The surface this binder covers on its target, a bacterial ChrR-like cupin domain-containing protein, is a patchwork of strands and loops, with exposed hydrophobic side chains lying among charged ones. The binder is a 78-residue miniprotein that lays two helices across it. Every structure and every change in binding described here comes from computation, not from measurement.

Target sequence: MLENLKPYTGPQEKYGLSELFVPDVLSSDDDRLWIPNGLNRWSRPLCLNVSQGYWVHLTKFKGMGFLSRHKHPAPVHAYVLKGTWRYLERDWVATPGSYLYETPGDIHTLVVDQEQDEMITLFQNHGAITYFDEQNRIEKVVDVFHYVNLAEAHFEKVGLGGDFVKQFLR

Starting binder sequence: GGETGAEKGERQAKKQEDLRRHHRQMEFLKRELAKLKEELAANLGDLEKAQDIRDLIADAKKMMRIVAEWIADTEALP

Folding the sequences together gives this model.
């Protein structure tokens, strides 16, 4: 009988980091986990990977909203859990179950263009987001550190304590 | 060939459906803007919160401009 068919109970790597496990990303046991992040929009962090410069979060909209014109220098992966959205620049509509690989450098505007109870999409973002103003000038650049700071400030404000953000860091 | 009468009817029906949808979108945003303006008036004494609300008002107005462009583009369709 192969011993490796039993649960491993020996030593693990001394410096291995813990996993991040969320049994149900659609469960909202604590509304304080949702960070206000624009008109009718919230983000909920899942992984804030400061060592490799990427982050994974859920984006939620209630009603109508948008993400201003922007691009990423690196890939984005998106998986739609609830509701719908589209890019102004595309003919397709993202619906529940849709997966998107977003090519680096593509410039687009995300819109939630139908009144909806909830739109929820998981986004994995590498590098940064460069936002543009109405004259296509760079308005701001955000990265994983922006989202760490946003989450820390929010968790402090809502009574979870700023250090609550540390559980998402990798 | 050309466009049939049935195809023209379907295209016009789609255009009108889109226009109705865009007008509903605009009405939703107008209601949201009104709520934000009321919230701003109630929070003028809290400088940070008032600024946050002003930023949301600016976003709502930007979305309204986007919807206004959709209405204009849809009206221009044959």

Each variant is made from the best design so far and compared with it. The first changes Asp59 to Trp and Lys62 to Met in the binder's second helix. Both original residues rest on the target's Phe66, and the aspartate also meets target Leu39. When these mutations are applied, contact with the target is predicted to weaken greatly. Trp59 retains only Leu39, Met62 merely grazes target Glu139, and the binder shifts. Crowding by the large indole ring is plausible, but the two effects cannot be separated.

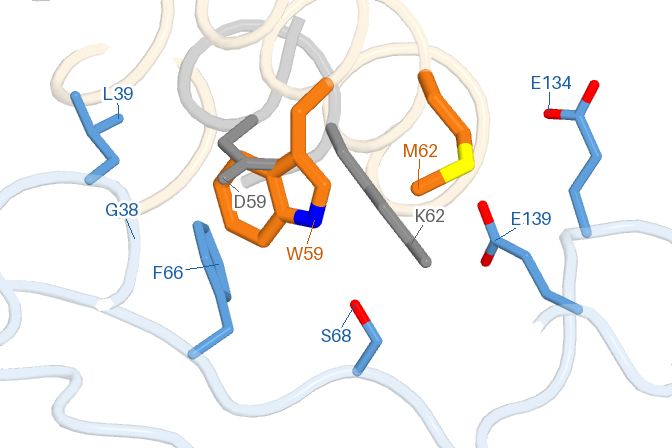
Asp59 to Trp and Lys62 to Met, with old side chains in gray, new ones in orange, and target residues, including Leu39, Phe66 and Glu139, in blue. In every panel, a dashed line is a polar contact in that particular model; a bond that most other predictions lack is treated as absent in the text.

The binder's Gly9, in the first helix, has no lasting contact with the target. Changing Gly9 to Ala has no appreciable expected effect on affinity. The alanine makes no steady contact either, and its greater preference for helices seems to count for little here.

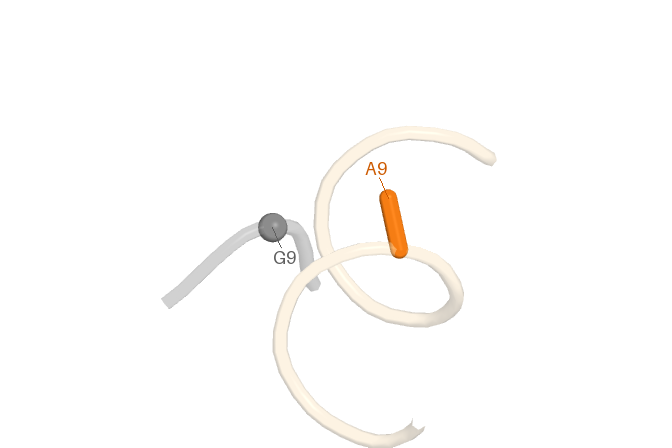
Gly9 to Ala, with no target residue near enough to draw.

Further along that helix, Leu29 lies against Met64 in a target loop. Under Leu29 to Lys, the modelled interface becomes much weaker. The variant cannot be placed on the target with confidence, so its contacts are unknown. A likely cause is the cost of putting a charge where two hydrophobic side chains met.

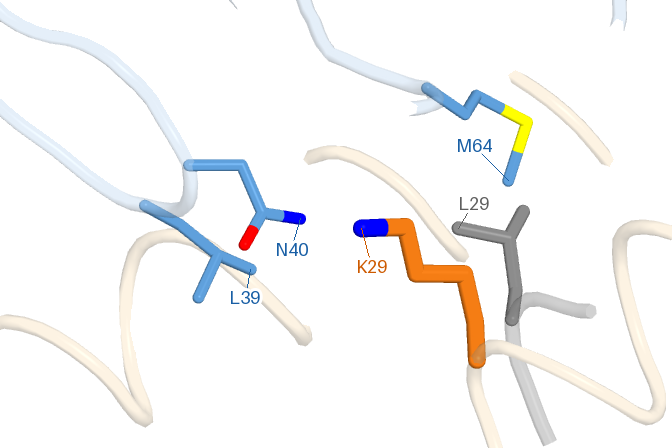
Leu29 to Lys, with target Leu39, Asn40 and Met64.

Next, Ala60 to Asp is examined, at a second-helix position that touches the target's Leu39. Predicted binding is diminished by it. The aspartate still meets the leucine, while the binder's Asp59 loses target Phe66. A carboxylate probably sheds water here without gaining a polar partner in return.

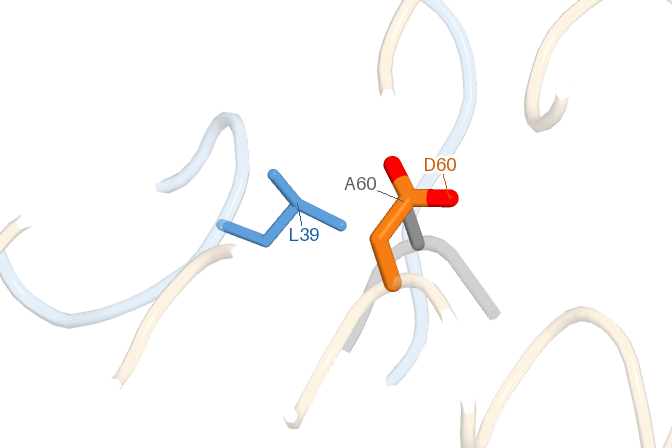
Ala60 to Asp, beside target Leu39.

The binder's Trp70, late in the second helix, spreads over target Leu88, Val111 and Asp113. The variant with Trp70 to Val is computed to be a weaker binder. Valine only brushes Leu88, and new contacts elsewhere on the helix do not compensate. This patch appears to need the reach of a broad side chain.

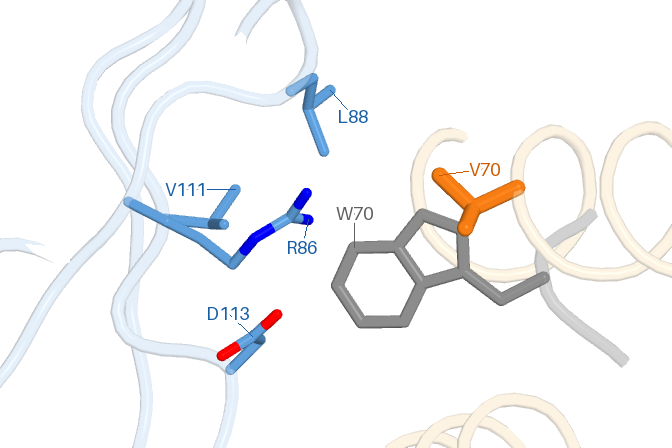
Trp70 to Val, with target Arg86, Leu88, Val111 and Asp113.

In the first helix, Phe28 covers target Gly63, Met64 and Glu115, while Leu36 just reaches target Leu39. When Phe28 to Tyr and Leu36 to Arg are applied, binding is expected to weaken. Tyr28 keeps its partners and adds a hydrogen bond to the Met64 backbone, and Arg36 stays peripheral. The binder shifts, however, and its Gln25 loses a hydrogen bond to the backbone of target Asp113. The disturbed fit may outweigh the added bond, with either mutation a possible cause.

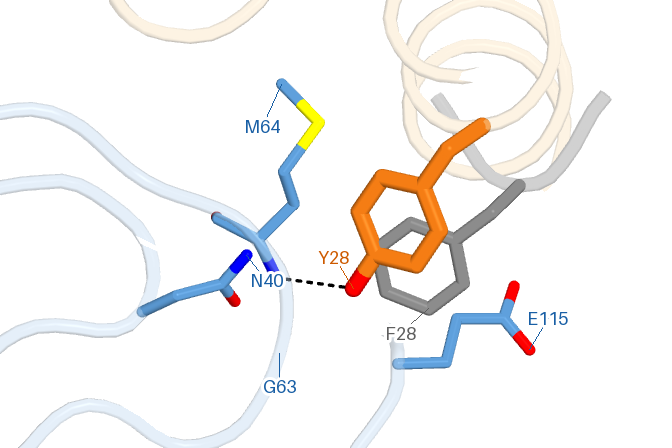
Phe28 to Tyr, with target Asn40, Gly63, Met64 and Glu115.

Another variant combines Leu29 to Val, facing target Met64, with Lys62 to Phe, facing target Phe66. Little or no effect on affinity is expected. Each new residue keeps its predecessor's partner. Valine preserves the hydrophobic character that lysine removed at position 29, and a phenyl ring can presumably stand in for the hydrocarbon stem of Lys62.

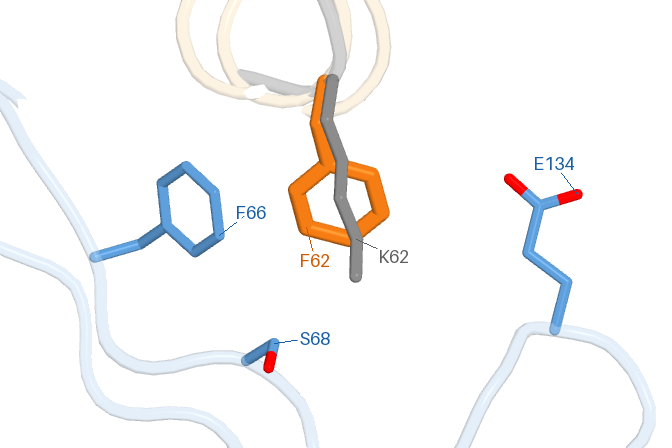
Lys62 to Phe, with target Phe66, Ser68 and Glu134.

Neither Ala58 nor Glu69, both in the binder's second helix, steadily touches the target. Under Ala58 to Glu and Glu69 to Gln, the interface is predicted to become much stronger, and this variant replaces the starting sequence as the best design so far. The new residues also lack steady contacts, yet the binder settles differently. Its Arg21 now lies against target Arg86, despite their like charges, and forms a salt bridge with target Asp113. Its Leu29 and Leu56 leave target Met64 and Gly38, and its Gln25 gives up the bond to Asp113. Moving a negative charge along the helix may favor this arrangement, but no direct contact explains the gain, and neither mutation can be credited alone.

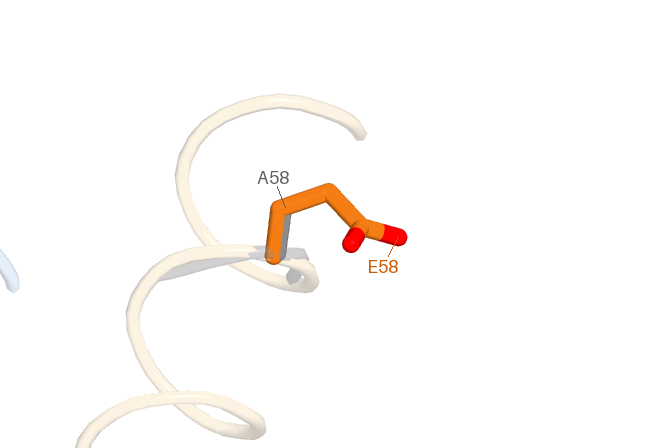
Ala58 to Glu, with the old binder laid onto the new pose and no target residue near enough to draw.

With both mutations carried forward, the binder's Asp59 makes a hydrogen bond to the backbone of target Leu39. Here Asp59 to Glu is examined, and computed binding is essentially unaffected. Glutamate keeps the bond and also rests against target Gly38 and Leu39. The position seems to accept a carboxylate on either length of side chain.

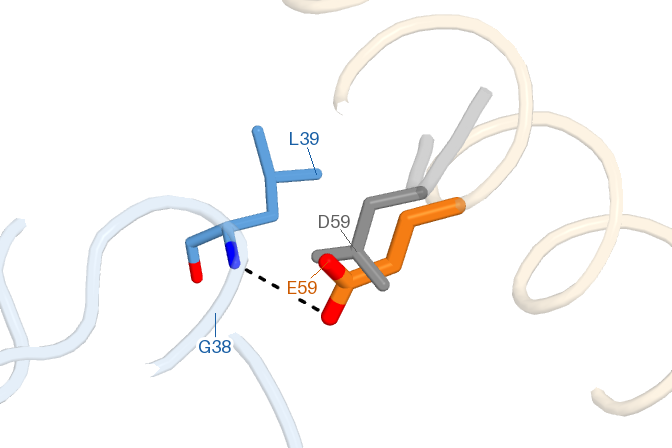
Asp59 to Glu, with target Gly38 and Leu39.

The binder's Arg21, in the first helix, sits against both the negative Asp113 and the positive Arg86 of the target. With Arg21 to Phe, the variant is predicted to be about as effective a binder. The ring touches both only lightly, while the binder's Gln69 and Trp70 gain contacts with target Glu134 and its Asp59 loses the backbone bond. Removing an attraction and a repulsion together may leave the balance little changed.

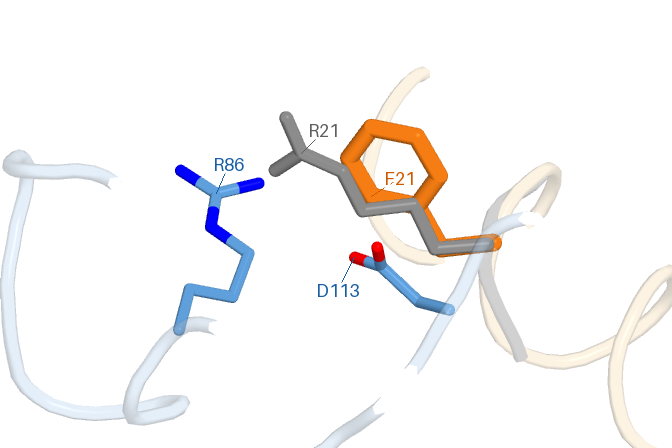
Arg21 to Phe, with target Arg86 and Asp113.

In the best design so far, binder Ile66 contacts target Phe66 and Glu134, and binder Trp70 spans target Phe66, Leu88, Thr109 and Val111. When Ile66 to Leu and Trp70 to Lys are applied, modelled binding weakens sharply. The binder shifts, leaving Leu66 with only glancing contacts. Lys70 forms a salt bridge with target Asp113 but comes close to the like charge of target Arg86. Loss of the indole's packing is a likely contributor, as with valine, though the leucine may share responsibility.

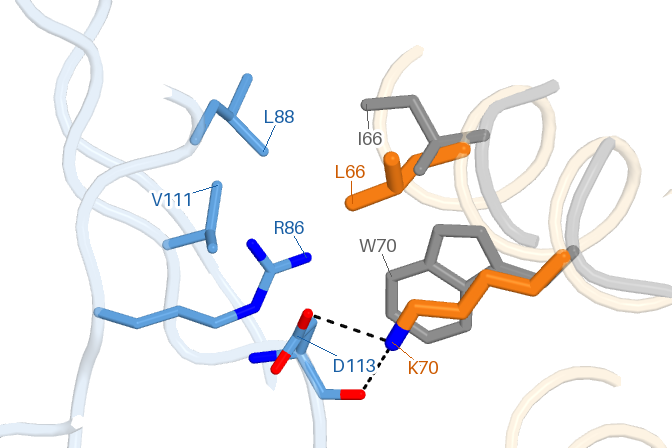
Trp70 to Lys and Ile66 to Leu, with the old binder laid onto the new pose near target Arg86, Leu88, Val111 and Asp113.

Earlier in the second helix, Asp52 forms a salt bridge with Lys157 on a target helix, and Ala60 lightly touches target Leu39. The predicted effect on affinity of Asp52 to Tyr with Ala60 to Glu is strongly detrimental. Tyr52 skims target Pro36, Asn37 and Gly38, Glu60 presses on Leu39, and the binder moves. Both mutations may contribute, since one removes a charge pair and the other again sets an acid against a hydrophobic side chain.

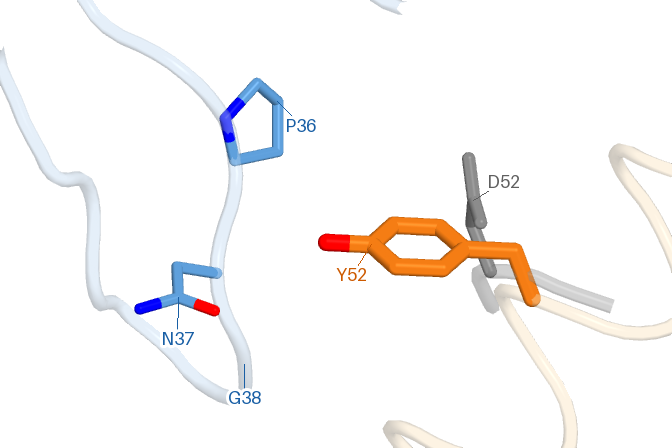
Asp52 to Tyr, with the old binder laid onto the new pose near target Pro36, Asn37 and Gly38.

Asp59 to Ala replaces the binder residue that bonds to the backbone of target Leu39. Under this mutation, the interface is expected to become far weaker. Alanine has no steady contact, and in the other helix Arg24 and Gln25 lose their hydrogen bonds to the target backbone. Since glutamate is tolerated, an acid here may help seat the whole binder. The Leu39 bond alone is an incomplete explanation, because Arg21 to Phe loses it without evident cost.

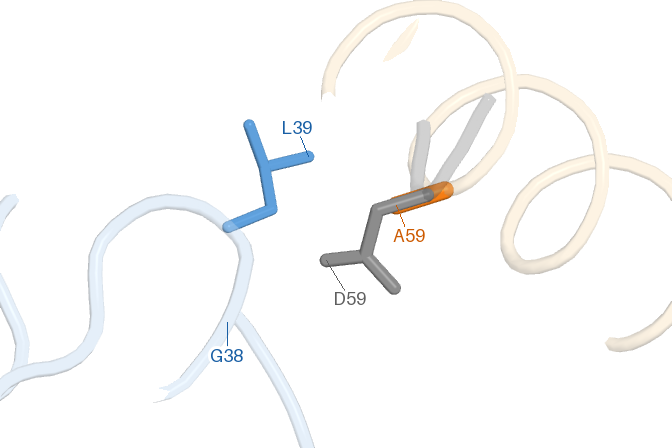
Asp59 to Ala, with target Gly38 and Leu39.

The binder's Met63 lies across target Leu39 and Phe66, and a turn further on its Ile66 meets target Phe66 and Glu134. Here Met63 to Ile and Ile66 to Gln are examined together. Predicted binding is greatly diminished. Ile63 keeps both partners, Gln66 keeps only the phenylalanine, and binder Asp59 loses its backbone bond. These modest changes do not fully explain so large a loss, although a branched residue and a polar amide may fit the hydrophobic surface less well.

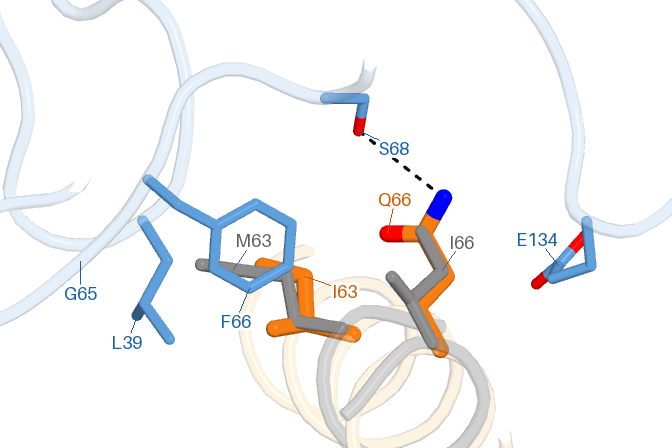
Met63 to Ile and Ile66 to Gln, with target residues including Leu39, Phe66 and Glu134.

Asp52 to Lys alters the binder's partner for target Lys157, and Trp70 to Met alters the residue covering the target's Leu88 and Val111 patch. The variant carrying both is modelled as a weaker binder. Lys52 now faces a like charge, Met70 contacts only target Asp113, and the binder shifts. Repulsion and reduced packing are both reasonable causes, consistent with the other variants at these positions.

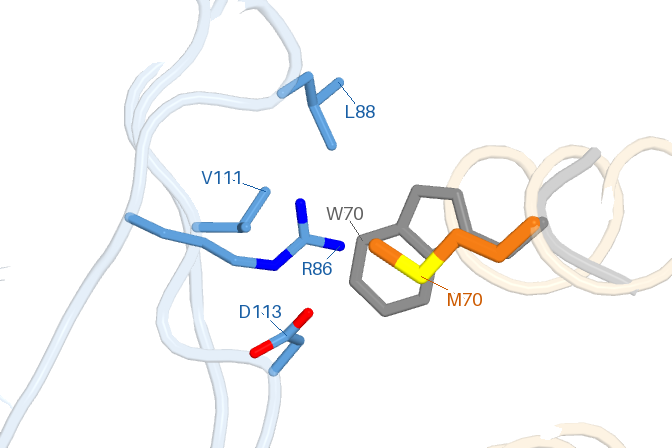
Trp70 to Met, with the old binder laid onto the new pose near target Arg86, Leu88, Val111 and Asp113.

Arg24, in the binder's first helix, makes a hydrogen bond to the backbone of target Asp113, whereas Leu47, in the second, has no steady partner. When Arg24 to Lys and Leu47 to Lys are applied, binding is predicted to persist almost unchanged. Lys24 only brushes target Met64, and Lys47 remains free of the target. The arginine's bond appears dispensable, at least while a positive charge remains.

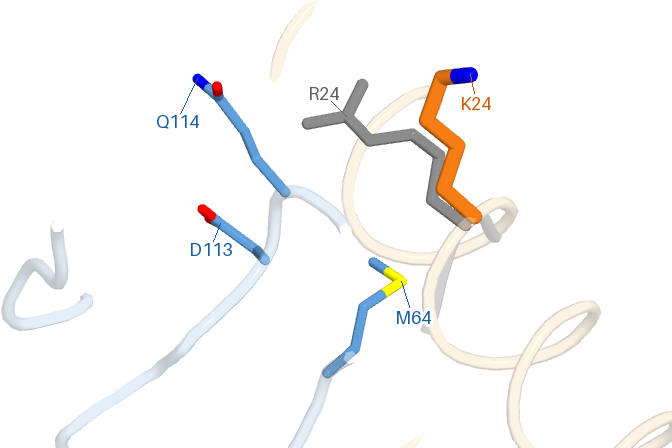
Arg24 to Lys, with target Met64, Asp113 and Gln114.

Arg24 to Glu changes the same hydrogen-bonding residue, this time with Val67 to Tyr at a second-helix position resting on target Phe66. The expected effect on affinity is severely detrimental. Glu24 barely reaches target Met64 and Asp113, and Tyr67 leaves Phe66 for faint contacts around target Val111. As the binder shifts, its Phe28 loses target Gly63 and Glu115. An acid near an acidic loop could be responsible, as could a bulky ring in a valine's space.

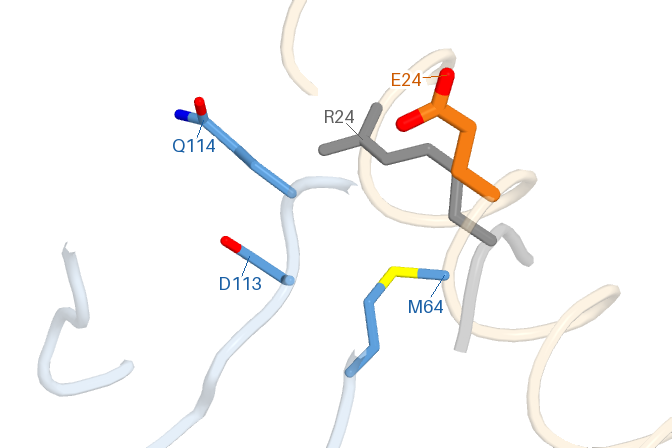
Arg24 to Glu, with target Met64, Asp113 and Gln114.

The binder's Glu17, in the first helix, makes no sustained contact with the target. Under Glu17 to Leu, the interface is predicted to become stronger, and the mutation is kept. Leucine makes no such contact either, and the salt bridges from binder Arg21 to target Asp113 and from binder Arg65 to target Glu134 disappear. The contacts do not explain the gain, which might reflect a steadier helix or less negative charge facing an acidic target.

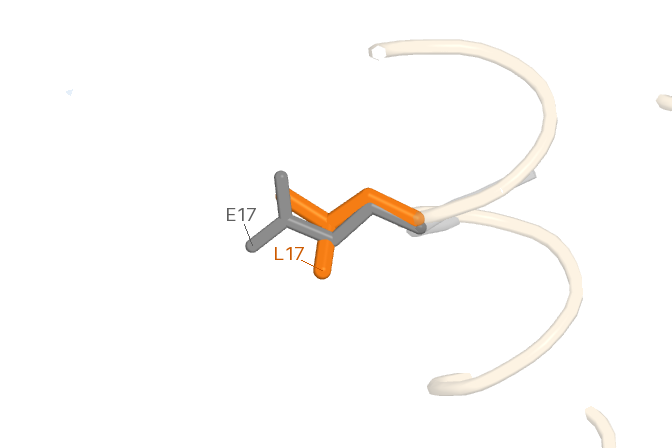
Glu17 to Leu, with no target residue near enough to draw.

The best design overall carries Glu17 to Leu, Ala58 to Glu and Glu69 to Gln. It is predicted to bind far better than the starting design, and its interface is modelled with confidence.

Final binder sequence: GGETGAEKGERQAKKQLDLRRHHRQMEFLKRELAKLKEELAANLGDLEKAQDIRDLIEDAKKMMRIVAQWIADTEALP

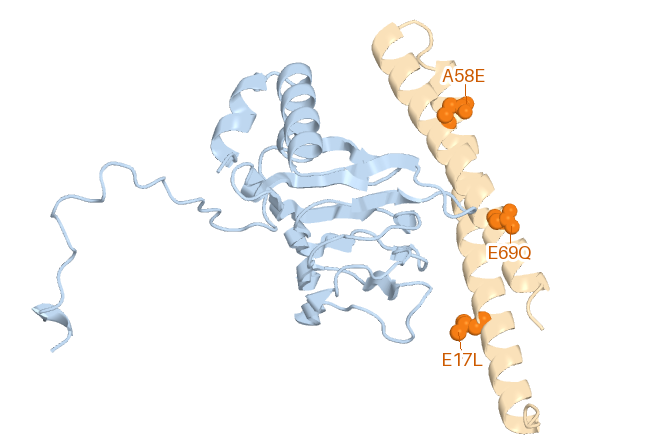
The whole final complex, with the target in pale blue, the binder in pale orange and the side chains that differ from the start as orange spheres.

The predictions favor a binder whose second helix presents a hydrophobic face to the target's Leu39, Phe66, Leu88 and Val111. Binder Leu56, Met63, Ile66, Val67 and Trp70 supply that face, and position 70 is best served by the broad tryptophan ring among the side chains tried. On the first helix, Phe28 covers the target loop around Met64, while Arg24 and Gln25 reach the target backbone, with lysine an acceptable alternative at 24. Complementary charges line the edges: binder Glu48 and Asp52 pair with target Lys157, binder Arg31 with target Glu115, and binder Lys62 with target Glu139. Binder position 59 favors aspartate or glutamate, although it has no steady contact in the final model.

The predictions disfavor lysine at binder position 29, acids at 60 and alanine at 59. On the less certain evidence of paired mutations, they also disfavor losing the acid at 52, reversing the charge at 24, and placing a polar residue at 66 or a bulky one at 67. The favored designs keep the contacting side chains intact and differ at positions off the interface, with leucine at 17 and the combination of glutamate at 58 and glutamine at 69.